# A minibinder against Hyphomicrobiales aldolase

The starting design is a 91-residue helical minibinder that meets its target, an aldolase from Hyphomicrobiales, with its first two helices.

Target: MSTFDKREDTFEKTFVHEEELQFRAEARRNKLLGLWAAEKLGKSPEQARIYANDLVAAETAANASQIVLERVIKDFQAAGVDQSEHQVRRMMDELLATATAEIKAGK

Starting design: DDDDDDEEKIYILRRAILLLRIAREEEDPEDMVEIMRALLEILKEHVDDAVRIMIETFEEALEESDDPEAYYILMKAFERLLEELIRRLMR

The predicted pose of the binder on its target:
């Protein structure tokens, strides 16, 4: 294998690592969002953990951010929680920034 | 068309493997189990009947165990299953 092939392997490993870090940040964001949303919904600690971990698992889907947003909005509307879609999107953005910082700091 | 479906399945299976790794890093075994349970439920919608039956076997084993070491073993076994599914789709 040539030096060129080694360079391509290094580039692909770097890209996979960055993709993994992004996945971790988004999964962590979903965990934090789920805990926040569960508190607004009045869930017990056990119910909150289950709720949040269901949102974590949703990150396997390509449109995970939309799925998570829609699930939280639906649950808020059903429970009469006064949070708009815009407010939930803003929380998701803030939590992603927090999660990204945690991941880059090595946790 | 079939290649496009395979690519979507490979995408989901790769992310499922990443999620299993994240779940094994959880300090609380209950978080490990709940993430895996939720993942198994999602994957049932994206696999054929034979794989769905295998997933149901993992669900039963997960439910019957209270031992964190067993959870870890089940997650690694399921990760190997997902890797094999990806290999079959890439052929």
């Amino acid at each position: 294998m040539s030096t060129f092939d080694k360079r391509e392997d290094t580039f692909e490993k770097t890209f996979v690592h960055e993709e993994e870090l992004q996945f971790r940040a988004e999964a962590r964001r979903n965990k934090l969002l789920g805990l926040w949303a569960a508190e607004k919904l009045g869930k017990s600690p056990e119910q909150a953990r289950i709720y949040a971990n269901d949102l974590v698992a949703a990150e396997t889907a390509a449109n995970a951010s939309q799925i998570v947003l829609e699930r939280v909005i639906k649950d808020f509307q059903a429970a009469g929680v006064d949070q708009s879609e815009h407010q939930v999107r803003r929380m998701m953005d803030e939590l992603l920034a927090t999660a990204t910082a945690e991941i880059k700091a090595g946790k | 068309d079939d290649d496009d479906d395979d690519e979507e399945k490979i995408y989901i299976l790769r992310r499922a493997i990443l999620l299993l790794r994240i779940a094994r890093e959880e300090e609380d075994p209950e978080d490990m189990v709940e993430i895996m349970r939720a993942l198994l439920e999602i994957l049932k919608e994206h696999v054929d009947d034979a794989v769905r039956i295998m997933i149901e076997t993992f669900e039963e084993a997960l439910e019957e165990s209270d031992d964190p070491e067993a959870y870890y073993i089940l997650m690694k076994a399921f990760e190997r299953l997902l890797e094999e599914l990806i290999r079959r789709l890439m052929r």

Helix 1 lays L18, L19 and I22 against target F23, while helix 2 runs along the target from R49 to A57. All structures and binding effects here are computed, not measured. Mutations always refer to the binder, and each variant is built on the running best, initially the starting design.

## The helix 1 face and its neighbors

Problem: Binder A16 grazes target T60, and L19 nestles against F23, V56, A57 and T60. What does A16R with L19F do to predicted affinity?

Solution: It lowers it sharply. No reliable bound structure emerges, perhaps because the larger side chains crowd the space around target T60.

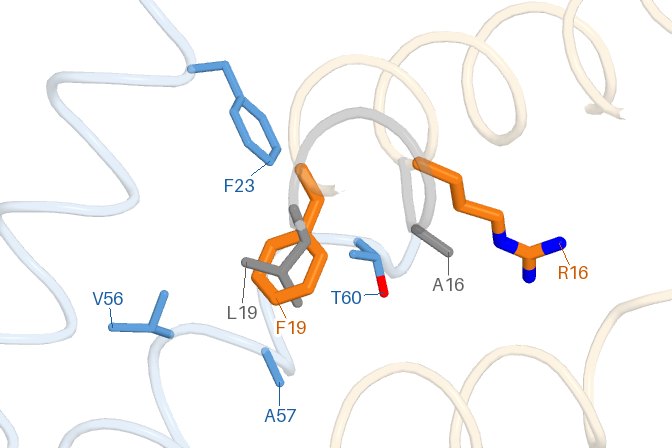
L19F and A16R near target F23, V56, A57 and T60, with old side chains gray, new ones orange and target residues blue. Here and below, any dashes link polar atoms that lie close in one sampled model; a bond that most other predictions lack is treated as absent in the text.

Problem: Binder R15 lies against target F23 and T60, and engages E59 through a salt bridge and a backbone hydrogen bond. Binder E34 touches target I50 and N53. Is the R15V, E34Y variant a stronger predicted binder?

Solution: No, it is far weaker, and cannot be placed with confidence. Valine lacks arginine's reach and charge, and tyrosine replaces an acid with a ring; either could be responsible.

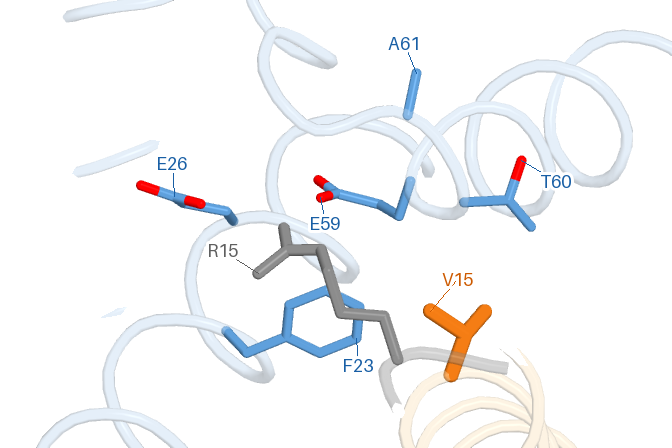
R15V with target F23, E26, E59 and T60.

Problem: At the same positions, is R15Q with E34R predicted to bind worse than the running best?

Solution: Yes, far worse, again without a dependable bound structure. Glutamine cannot form a salt bridge, and the new arginine may repel target R49.

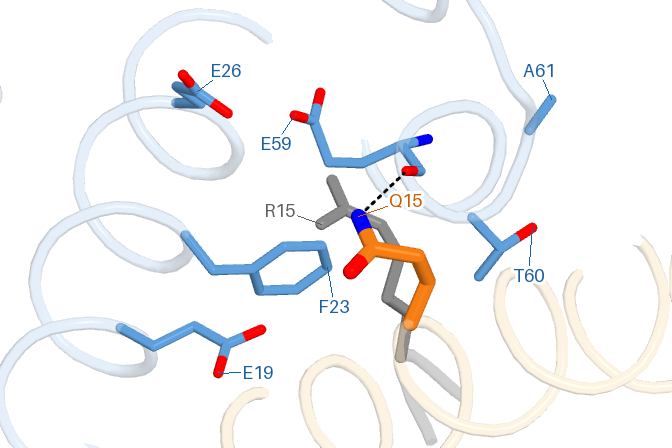
R15Q with target F23, E26, E59 and T60.

Problem: Binder L19 sits in its patch around target V56, while L39 only brushes A57 and T60. Does L19F with L39G impair predicted binding?

Solution: Yes, severely. F19 loses target V56, and G39 makes a backbone hydrogen bond to T60. The binder gains contacts at A58 and A61 but loses others at K31, I50 and T60, suggesting that it shifts into a poorer fit.

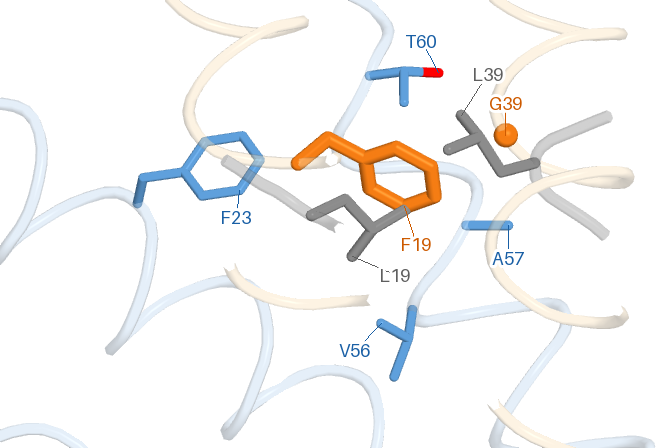
L19F and L39G with target F23, V56, A57 and T60.

## The polar edges

Problem: Binder E30 forms a salt bridge with target R49, and E34 rests against I50 and N53. Is predicted binding preserved, improved or reduced following E30D and E34D?

Solution: Improved. D30 keeps its bridge, and D34 adds a bridge to target R49 and a hydrogen bond to N53, although binder D31 loses its own bridge to R49. The shorter acids probably position their charges better. This variant becomes the running best.

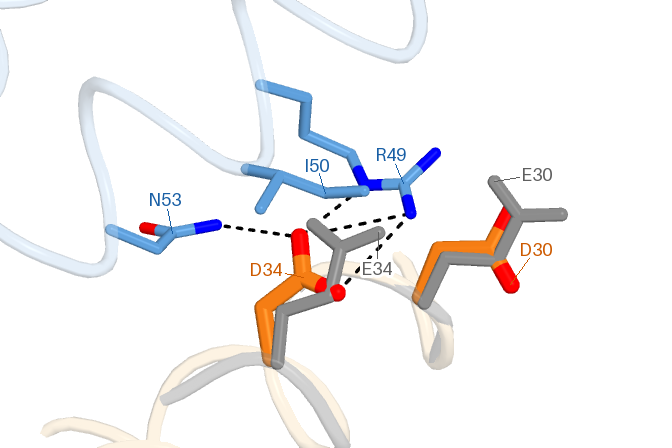
E34D and E30D with target R49, I50 and N53.

Problem: Consider A16S and E26Q. In the running best, binder A16 only skims target T60, and the binder's loop residue E26 only skims K31. Does the pair raise, lower or preserve predicted binding?

Solution: It raises it, and both mutations are carried forward. S16 and Q26 touch the target just as lightly, so the contacts do not explain the gain.

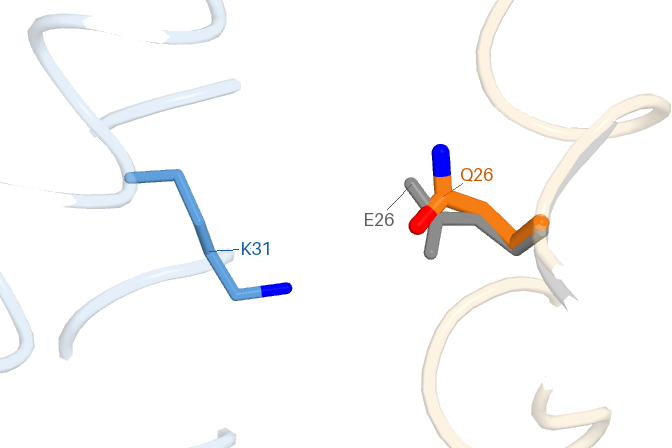
E26Q with target K31.

Problem: Binder R15 now bridges to target E26 as well as E59, while V33 has no steady target contact. What do R15K and V33K do to predicted affinity?

Solution: Nothing meaningful, so the running best stands. K15 stays against target F23 and T60 but trades its links to E26 and E59 for a bridge to E19; K33 finds no lasting partner. A long, positive side chain may be enough among these acids.

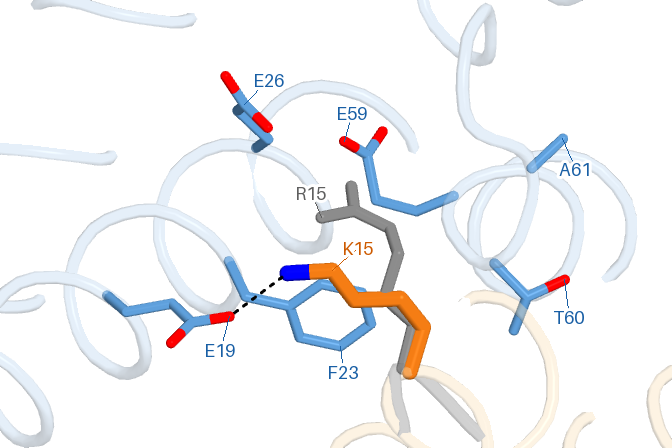
R15K with target E19, F23, E26, E59 and T60.

## The central patch and its borders

Problem: Binder S16 grazes target T60, and I35 sits against N53 and V56. Is the S16N, I35L variant a stronger predicted binder?

Solution: No, it is much weaker. N16 still grazes target T60 and L35 adds A57, but binder L19 slides from V56 and A57 toward E59, and R15 loses its bridge to target E26. Leucine's different branching may disturb the central packing, though N16 could contribute.

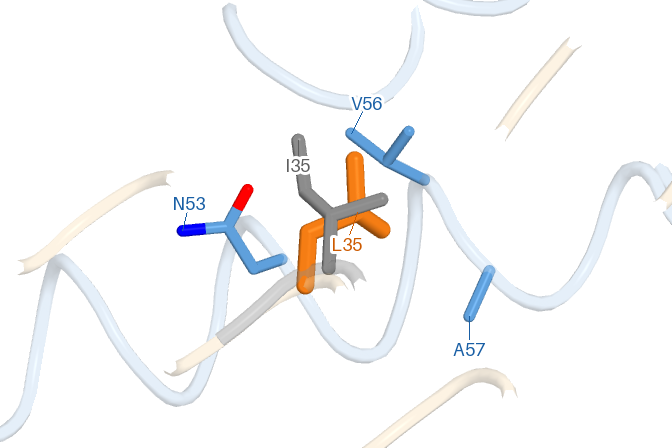
I35L with target N53, V56 and A57.

Problem: Binder Y11 leans on target A62, in a loop, and I12 brushes T60. Is Y11F with I12V predicted to bind worse than the running best?

Solution: No, about the same, and neither mutation is kept. Both contacts persist, and binder R15 gains a hydrogen bond to the backbone of target A61. The tyrosine hydroxyl appears dispensable.

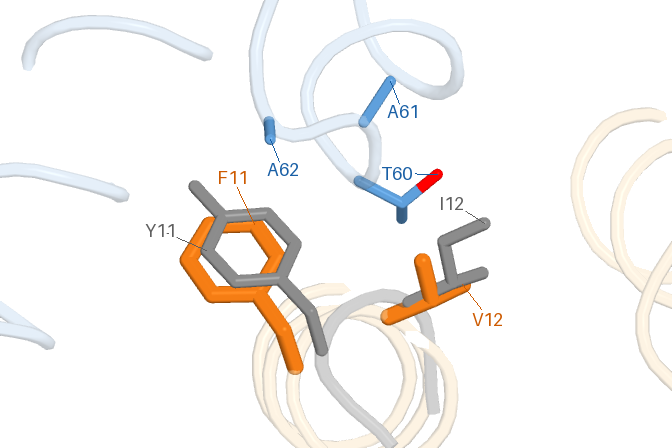
Y11F and I12V with target T60, A61 and A62.

Problem: Binder E25 pairs with target R24, while D34 bridges to R49, touches I50 and hydrogen-bonds to N53. Does E25R with D34N impair predicted binding?

Solution: Yes. R25 puts a positive charge beside target R24, and N34 retains only packing against N53. Binder D28 and D31 pick up bridges to target R49, apparently too little to offset the two lost acids.

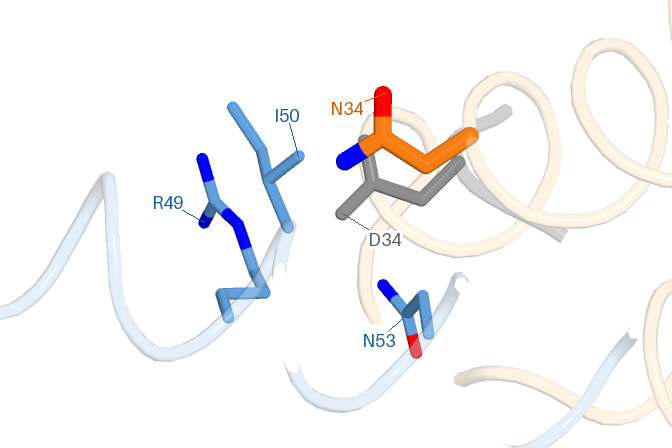
D34N with target R49, I50 and N53.

Problem: Binder L39 lightly touches target A57 and T60, and I42 rests on A57. Is predicted binding preserved, improved or reduced following L39F and I42F?

Solution: Reduced. Both rings meet target T60, F42 reaches A61 in place of A57, and binder A38 settles against D54. The rings may be too bulky to lie close to the target helix.

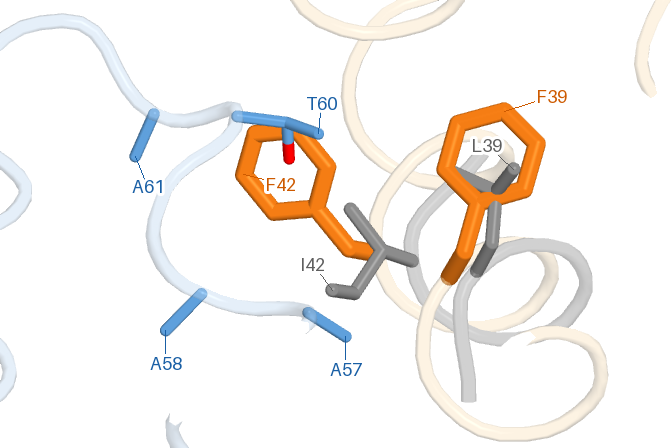
I42F and L39F with target A57, A58, T60 and A61.

Problem: Consider Y11F with K76N. Binder Y11 contacts target A62, while K76, in helix 4, has no steady target partner. Does the pair raise, lower or preserve predicted binding?

Solution: It preserves it, leaving the running best unchanged. F11 keeps target A62, N76 stays out of the interface, and binder R15 again reaches the backbone of A61. The ring alone seems sufficient at position 11.

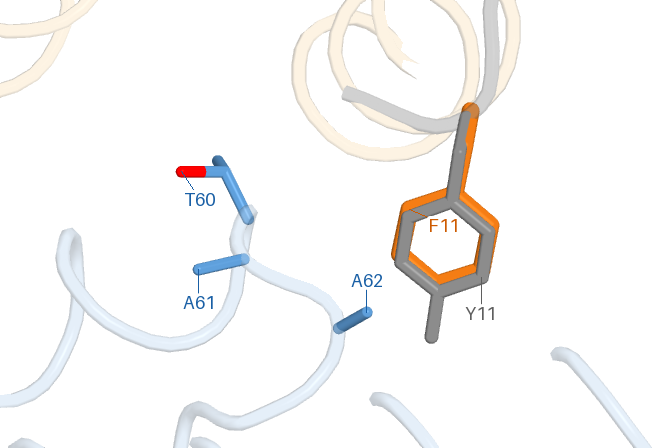
Y11F with target T60, A61 and A62.

Problem: Binder I35 lies against target N53 and V56, whereas L62, in helix 3, makes no lasting target contact. What do I35V and L62H do to predicted affinity?

Solution: They lower it greatly. Both V35 and binder L19 lose target V56, so isoleucine's extra carbon may support this cluster. H62 remains outside the interface but could disturb the binder's fold.

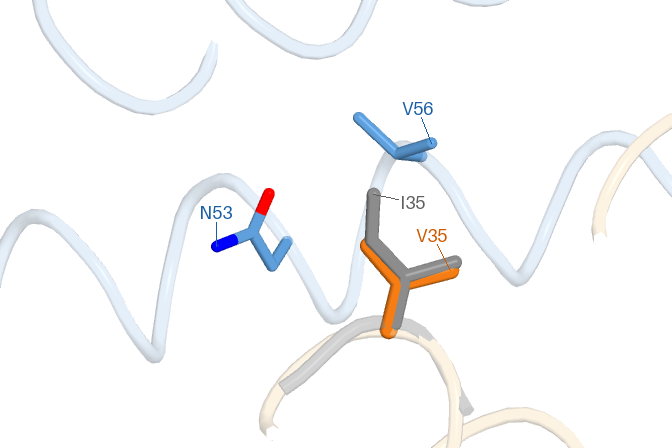
I35V with target N53 and V56.

Problem: Binder L19 contacts target F23, V56, A57 and T60, with L39 grazing the last two. Is the L19F, L39M variant a stronger predicted binder?

Solution: No, it is far weaker, with no trustworthy placement. Phenylalanine at 19 has now fared badly beside three different mutations, suggesting that the ring fits poorly.

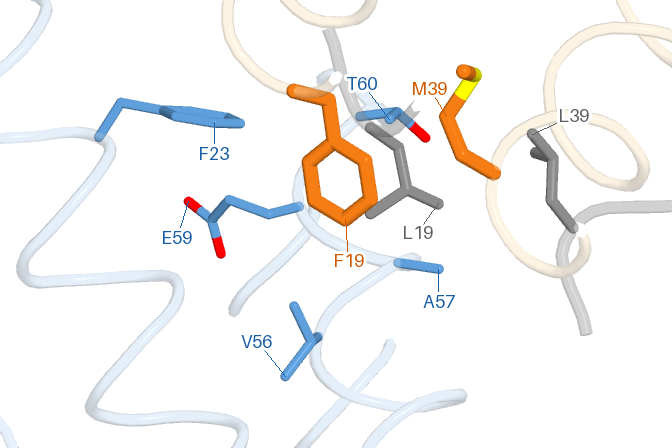
L19F and L39M with target F23, V56, A57 and T60.

Problem: Binder R21 bridges to target E20, and A38 just brushes N53, D54 and A57. Is R21E with A38Y predicted to bind worse than the running best?

Solution: Yes, much worse. E21 switches to target R24, and Y38 presses against I50, N53, D54 and A57. Binder R15 loses its bridge to target E26, and L19 loses T60. The tyrosine may wedge the helices apart, though the charge reversal could also matter.

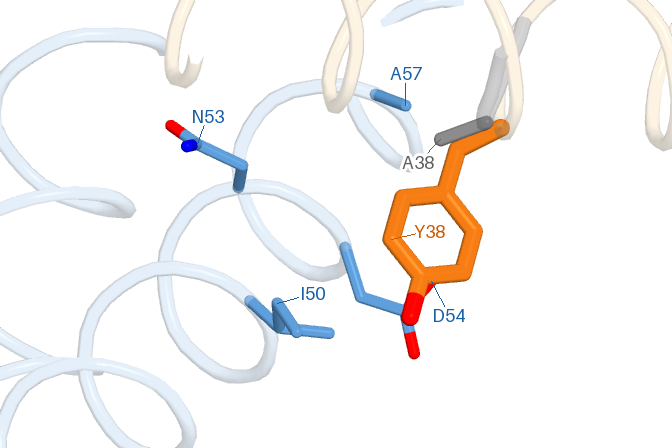
A38Y with target I50, N53, D54 and A57.

Problem: Binder L19 occupies the central patch, while D31 bridges to target K31, touches R49 and hydrogen-bonds to N53. Does L19F with D31G impair predicted binding?

Solution: Yes, heavily, and the bound arrangement becomes uncertain. Besides the suspect ring, glycine removes a well-connected side chain and may loosen helix 2.

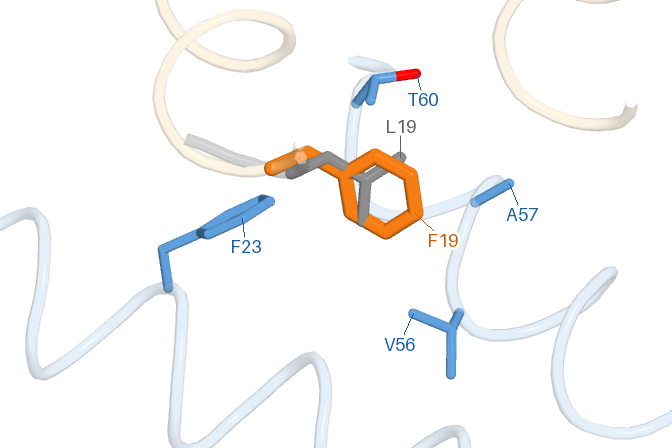
L19F with target F23, V56, A57 and T60.

## What this target wants

The best design carries A16S, E26Q, E30D and E34D. It has a confidently modelled interface and is predicted to bind far better than the starting design.

Final design: DDDDDDEEKIYILRRSILLLRIAREQEDPDDMVDIMRALLEILKEHVDDAVRIMIETFEEALEESDDPEAYYILMKAFERLLEELIRRLMR

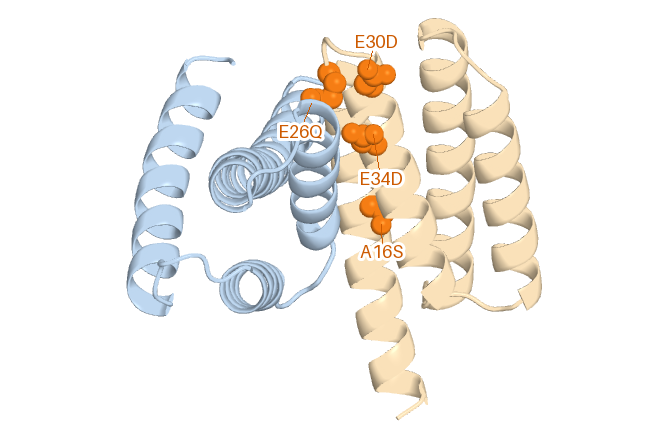
The final complex, with the target pale blue, the binder pale orange and the changed side chains as orange spheres.

The predictions favor an aliphatic center: binder L18, L19 and I22 around target F23, I35 against V56, and I42 against A57. Around it they favor complementary charges: arginine or lysine at binder position 15, R21 facing target E20, E25 facing R24, and aspartates at 30, 31 and 34 facing K31, R49 and N53. Position 11 accepts tyrosine or phenylalanine, and S16 with Q26 helps for reasons the contacts leave open.

Because mutations came in pairs, individual effects remain inferences. The predictions argue against aromatic rings at binder positions 19, 38, 39 and 42, leucine or valine at 35, and neutralizing or reversing the interface charges at 15, 21, 25, 31 and 34.